Designing a nanobody against a DUF4258 domain protein

The target is a DUF4258 domain-containing protein from a Syntrophomonadaceae bacterium.

Target sequence: MDIVVSQHAIKRYRKRTFSFDQSDQEVEALLANVVQKGQILSRRPGDVWELKYRDSYVVVDIDIDSDKVTVITFLGDQVYRRWAKKKEIMPRYVPRKVAR

Starting nanobody, numbered sequentially along the chain like the target: QVQLVESGGGSVQAGGSLRLSCVASGDTFSNLDFGWFRQAPGKEREGVAALLPLIGLTYYADSVKGRFTVSLDNAKNTVYLQMNSLKPEDTALYYCAARTAPNLQLLRPEEYDYWGQGTQVTVSA

The two are predicted to dock like this:
Amino acid sequence: MDIVVSQHAIKRYRKRTFSFDQSDQEVEALLANVVQKGQILSRRPGDVWELKYRDSYVVVDIDIDSDKVTVITFLGDQVYRRWAKKKEIMPRYVPRKVAR
Amino acid sequence: QVQLVESGGGSVQAGGSLRLSCVASGDTFSNLDFGWFRQAPGKEREGVAALLPLIGLTYYADSVKGRFTVSLDNAKNTVYLQMNSLKPEDTALYYCAARTAPNLQLLRPEEYDYWGQGTQVTVSA
């Protein structure tokens, strides 16, 4: 299957990991690796799936007819997801540690 | 633990059809992904088809697209491979395989944990 990484996913990766010193190609490789090695966690509405590899979570679209998998977005790492969950329940300031 | 038993292999002339069956026994049938693999003499084992029931995904090797169909019968704990328009190149030992951890490495043998003994398919010209 061919793996395509959207510009939106690259942007979300940088924003949610605060990793702004990596090239688009480096971020693409990291996100493509989640598709290659990741485990399918759940299906979302619209024929999209959530995948996890280590501490990285992505949402993908699988197009069987074109033999293509598109990384639509990056949901965050465990640090970001834990912070976001706490913010939803108990809104506060954004911790600086979320960046790493 | 999962056990897999294939059946339905045999000899057929080119253009013919066969249906392979794979009966799964064990305590977790509903959580399994399935794959069909084949190995011709002197060749490496290759993926033929995959079925991921939990996400509703089927996938086929290019060499069999449009000719082979994988399906599932939950009531019988059985996976089928319907093989139509058979060619001599389809001659191989066919294996059913299963796994508990879904991923997108659909046709890679190393991603499957449980294997049947295989059933022989021979297609004569």

Every structure and binding effect described here is computed, and none is measured.

1. Carrying L52P and L57P, the binder is predicted to attach far less firmly, and no reliable pose emerges. In the starting design, these CDR2 leucines face hydrophobic target residues: Leu52 grazes Ile40, while Leu57 rests against Ile62 and Ile64. Proline restricts the backbone and removes its hydrogen-bond donor, so either edit could distort the loop. The starting sequence remains the working design.

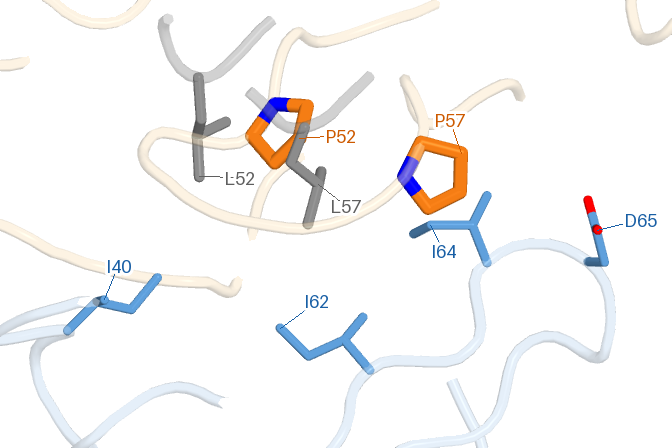
L52P and L57P are laid onto the earlier pose near target Ile40, Ile62 and Ile64, with old side chains gray, new ones orange and target residues blue. Dashes in these pictures mark polar contacts in a single prediction; the text goes by what most predictions agree on, which may be fewer bonds.

2. I55M with E111F makes the binder a better one, by prediction. In CDR2, Met55 keeps the isoleucine's contacts with target Ile40 and Trp49. In CDR3, Phe111 brushes target Gln36, where the glutamate had no lasting contact. The binder's Tyr59 also gains contact with target Ile64. Flexible methionine may settle more easily against this hydrophobic surface, but neither edit can be credited alone. Both enter the working design.

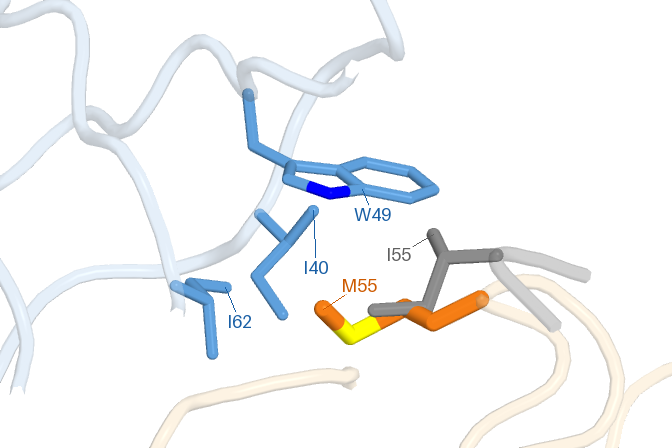
I55M is shown with target Ile40, Trp49 and Ile62.

3. In the modeling, L57N with F111K appears to compromise binding severely, leaving no trustworthy pose. The binder's Leu57 lies against target Ile64, and Phe111 only skims target Gln36. A polar amide may be poorly suited to facing an isoleucine, and lysine adds a positive charge beside a target rich in basic residues. Either could contribute, and both are dropped.

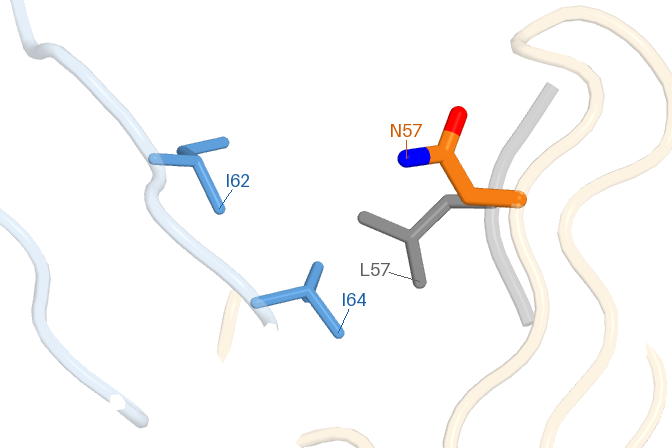
L57N is laid onto the earlier pose beside target Ile62 and Ile64.

4. The takeaway for M55D with Q105N is that predicted binding deteriorates sharply, with no convincing placement on the target. Aspartate puts a charge where the binder's Met55 meets target Ile40 and Trp49, and burying a charge there is probably costly. The binder's Gln105, in CDR3, hydrogen-bonds to the backbone of target Gln36, which the shorter asparagine may not reach. Neither edit is kept.

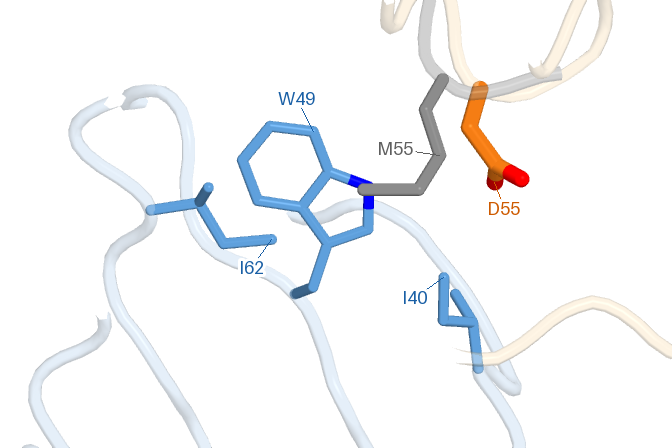
M55D is shown with target Ile40, Trp49 and Ile62.

5. The next candidate models N103T, which appears to leave binding essentially unaffected. Asparagine and threonine at this CDR3 position both make only glancing contact with target Gly38, Gln39 and Ile40. Exchanging one small polar side chain for another seems to matter little at so loose a contact. The working design retains Asn103.

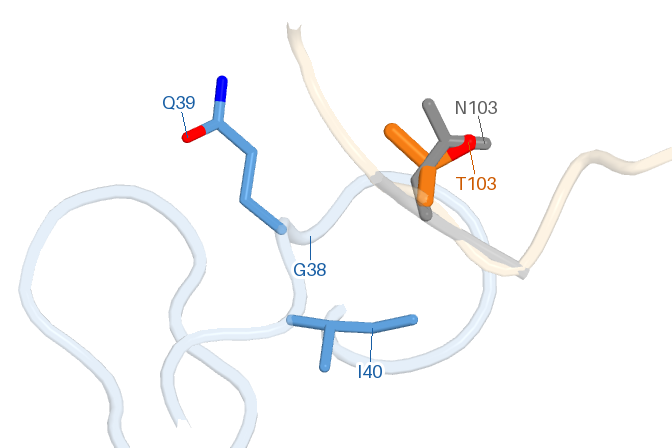
N103T is shown with target Gly38, Gln39 and Ile40.

6. With Y59F and N103Y, the binder is expected to hold the target less firmly. Its Tyr59, in CDR2, touches target Met1, Ile64 and Asp67 and hydrogen-bonds to Asp67. Phenylalanine lacks the hydroxyl, and loses both that bond and the Met1 contact. Tyr103 settles against target Gln39 but no longer brushes Gly38 or Ile40. The missing hydrogen bond is a plausible cause, though the bulkier residue at 103 may share the blame. Both edits are set aside.

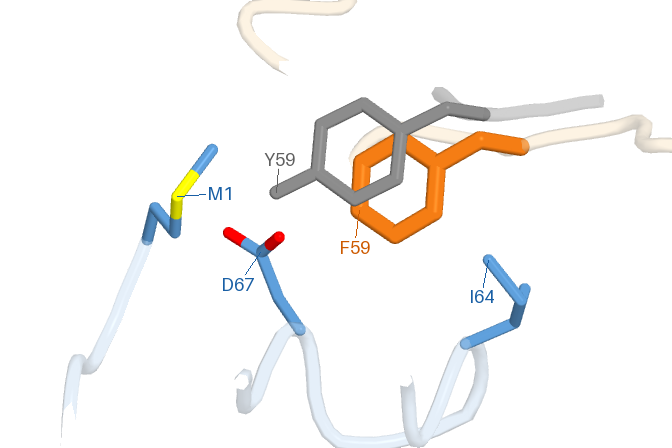
Y59F is shown with target Met1, Ile64 and Asp67.

7. N103D with L104N makes the binder much worse in the prediction, and its position on the target becomes uncertain. The binder's Asn103 is peripheral, but Leu104 in CDR3 nestles among target Ile40, Leu51, Ile62 and Val69. Asparagine is close to leucine in size, yet its amide needs hydrogen-bond partners that those side chains cannot offer. That mismatch is the likelier culprit, although the new charge at 103 may also hurt. The working design stays as it is.

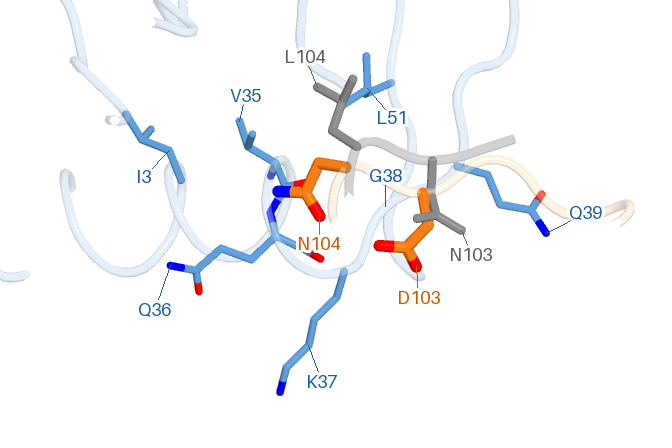
L104N and N103D are laid onto the earlier pose near target Val35, Gln36, Gly38, Gln39 and Leu51.

8. According to the computation, Y59F with P102L greatly weakens binding, and no dependable pose is found. The first edit again removes the hydroxyl that bonds to target Asp67. The binder's Pro102, in CDR3, sits against target Ile40 and forms a backbone-to-backbone hydrogen bond with it. Since Y59F still allowed a pose in candidate 6, suspicion falls on losing the proline, whose ring may hold the backbone in position. Neither edit goes forward.

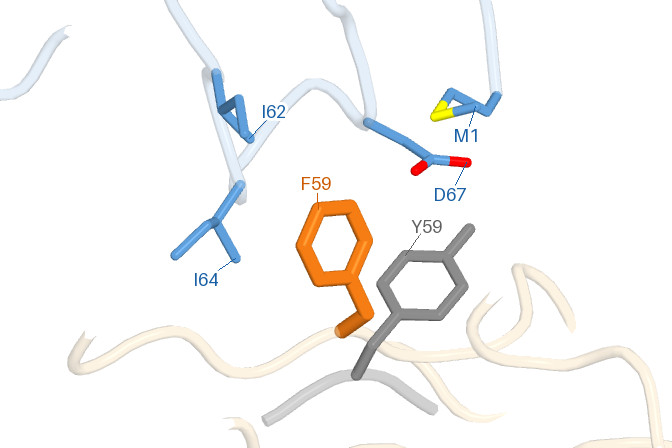
Y59F is shown with target Met1, Ile62, Ile64 and Asp67.

9. For L54I, the upshot is that predicted binding holds steady. Leucine at this CDR2 position only grazes target Trp49, and isoleucine does the same. The two are equal in size and similarly hydrophobic, so moving the branch point apparently changes little in this setting. The working design keeps Leu54.

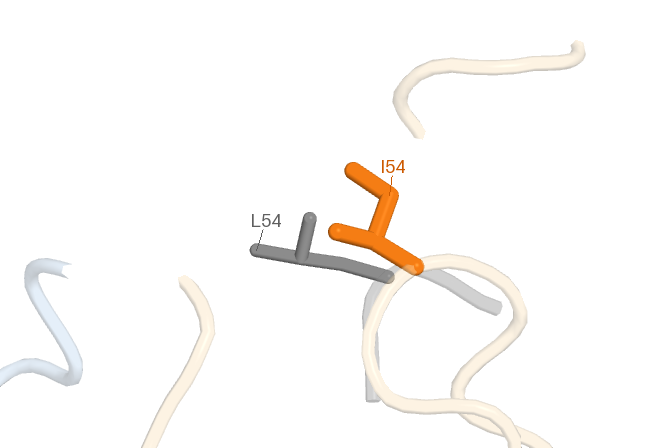
L54I is shown alone, with no target residue close enough to be drawn.

10. Here Y59E and P102N are modeled together, and they appear to impair binding badly, with no credible pose. Glutamate replaces the binder's Tyr59 ring with a negative charge beside target Asp67, probably turning a hydrogen bond into repulsion. Asparagine gives up the rigidity and nonpolar surface that Pro102 brings to target Ile40. The two effects cannot be separated, and both edits are discarded.

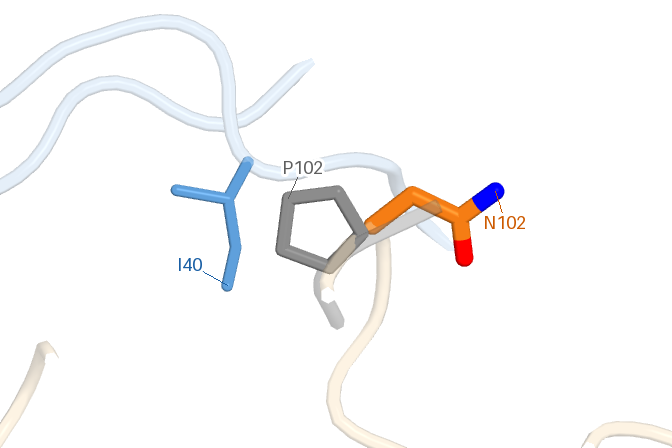
P102N is shown with target Ile40.

11. Carrying A101I, the binder is predicted to grip the target more firmly. Alanine at this CDR3 position already touches target Gln39, and isoleucine keeps the same partner. The larger side chain may cover more of the glutamine's nonpolar stem, or its branching may steady the loop next to the binder's Pro102. The contacts do not settle the mechanism, but this edit acts alone and earns the credit. It joins the working design.

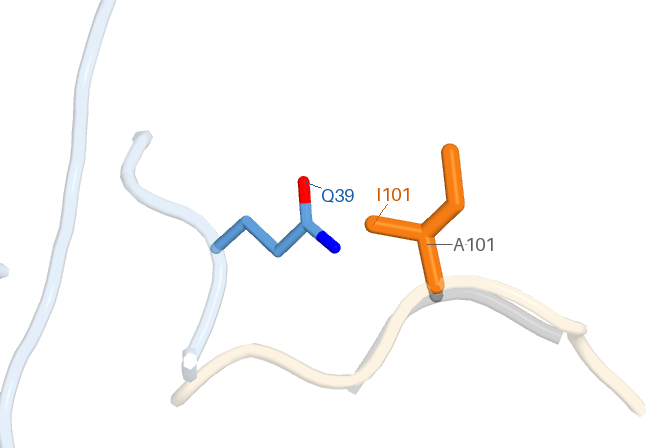
A101I is shown with target Gln39.

12. L54V with L57D gives a binder that is computed to be far worse. Val54 still skims target Trp49, Asp57 still meets target Ile64, and the binder's Met55 even adds contact with target Ile62. The contacts alone therefore do not explain the decline. One reading is that aspartate sheds water to lie against an isoleucine and gains no polar partner in return, though the smaller valine could also contribute. Neither edit is adopted.

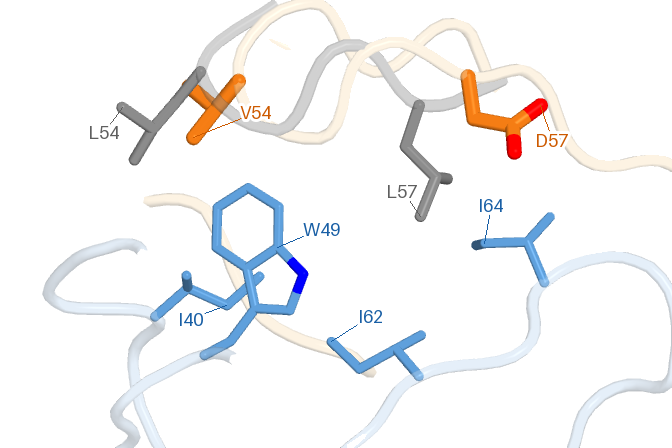
L57D and L54V are shown with target Ile40, Trp49, Ile62 and Ile64.

13. In the prediction, P102N with L104P appears to undermine binding drastically, and the binder has no well-defined pose. Both edits strike CDR3 where it meets target Ile40. The first removes the proline at the backbone hydrogen bond. The second replaces the leucine that also reaches target Leu51, Ile62 and Val69 with a short, rigid ring. Loop shape and hydrophobic fit probably both suffer, and the working design is unchanged.

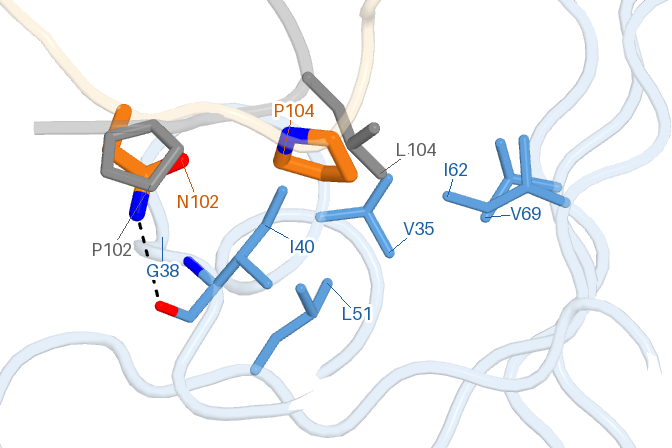
L104P and P102N are shown with target Ile40, Leu51, Ile62 and Val69.

14. The result for P53S with L54I is that modeled binding improves. Position 53 in CDR2 has no lasting target contact as either proline or serine. Yet Ile54 now sits snugly against target Ile40 and Trp49, and the binder's Leu52 closes on Ile40. Met55 trades target Ile40 for Ile62, while Leu104 loses target Leu51. L54I alone was neutral in candidate 9, before A101I arrived, so serine may be freeing the loop to seat the isoleucine. Both edits are carried forward.

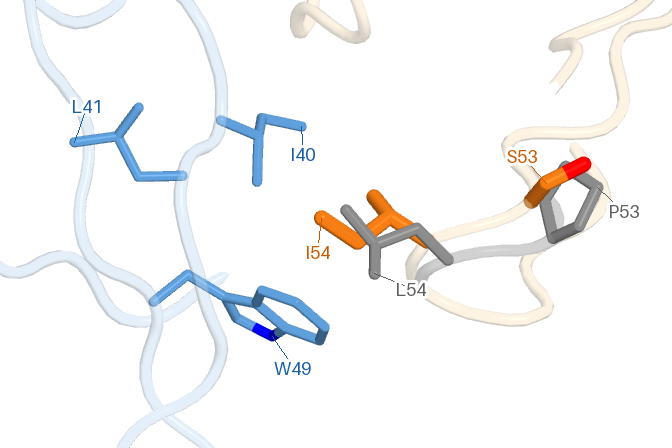
L54I and P53S are shown with target Ile40, Leu41 and Trp49.

15. The candidate with L57A and N103T appears, as modeled, to enhance binding. Ala57 only brushes target Ile64, which the leucine touched fully, but the binder's Met55 now reaches that residue and Leu104 picks up target Met1. Thr103 grazes target Gly38 and Ile40, just as the asparagine did. Because N103T was neutral in an earlier background, the likelier explanation is that alanine makes room for Met55, though L57A is never tested alone. Both edits enter the working design.

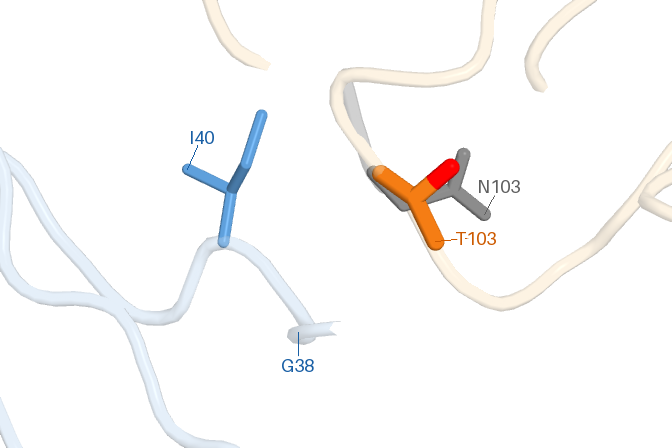
N103T is shown with target Gly38 and Ile40.

16. With M55A, the binder is expected to attach much less firmly. Its Met55 spans target Trp49, Ile62 and Ile64, whereas alanine makes only faint contact with Arg43 and Trp49. The binder's Leu52 also loses target Ile40, and Leu104 exchanges target Met1 for Leu51. This single edit suggests that a long hydrophobic side chain at 55 both covers the target's surface and supports neighboring contacts. Met55 stays.

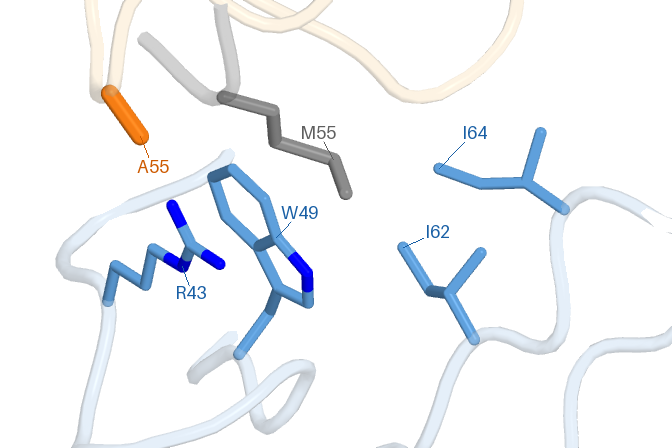
M55A is shown with target Arg43, Trp49, Ile62 and Ile64.

The best design overall is candidate 15, which carries P53S, L54I, I55M, L57A, A101I, N103T and E111F. It is predicted to bind far better than the starting nanobody, and its interface is modeled with confidence.

Final sequence: QVQLVESGGGSVQAGGSLRLSCVASGDTFSNLDFGWFRQAPGKEREGVAALLSIMGATYYADSVKGRFTVSLDNAKNTVYLQMNSLKPEDTALYYCAARTIPTLQLLRPEFYDYWGQGTQVTVSA

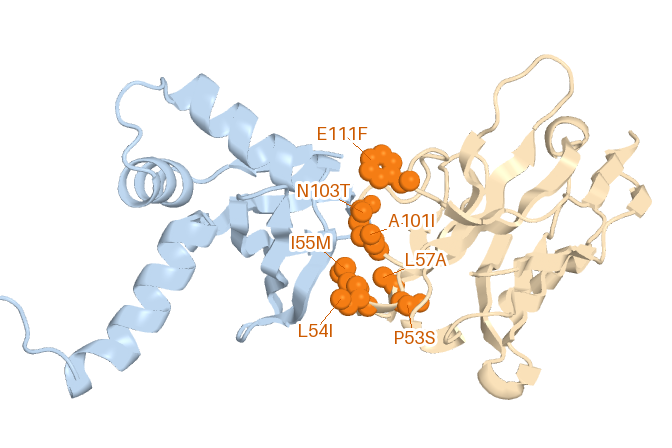
The whole final complex shows the target in pale blue and the binder in pale orange, with side chains that differ from the start as orange spheres.

For this target, the predictions favor hydrophobic coverage of Ile40, Trp49, Ile62, Ile64 and Val69, held in place by hydrogen bonds. In the binder's CDR2, that means leucine at 52 against Ile40, isoleucine at 54 against Ile40 and Trp49, and a long nonpolar residue such as methionine at 55. Serine at 53 and alanine at 57 accompany this arrangement, perhaps by giving it freedom and room. Tyrosine at 59 supplies a ring for target Ile64 and a hydroxyl for target Asp67.

In CDR3, the predictions favor isoleucine over alanine at 101 against target Gln39, proline at 102 for the backbone bond to Ile40, and leucine at 104 among Met1, Ile40, Ile62 and Val69. Glutamine at 105 reaches the backbone of target Gln36, and position 103 accepts either asparagine or threonine.

The clearest thing to avoid is shrinking the binder's Met55 to alanine. The other warnings come from paired edits and are less certain individually: aspartate or asparagine on the hydrophobic surface at binder positions 55, 57 and 104, new prolines at 52, 57 or 104, and any replacement of Pro102 or Tyr59.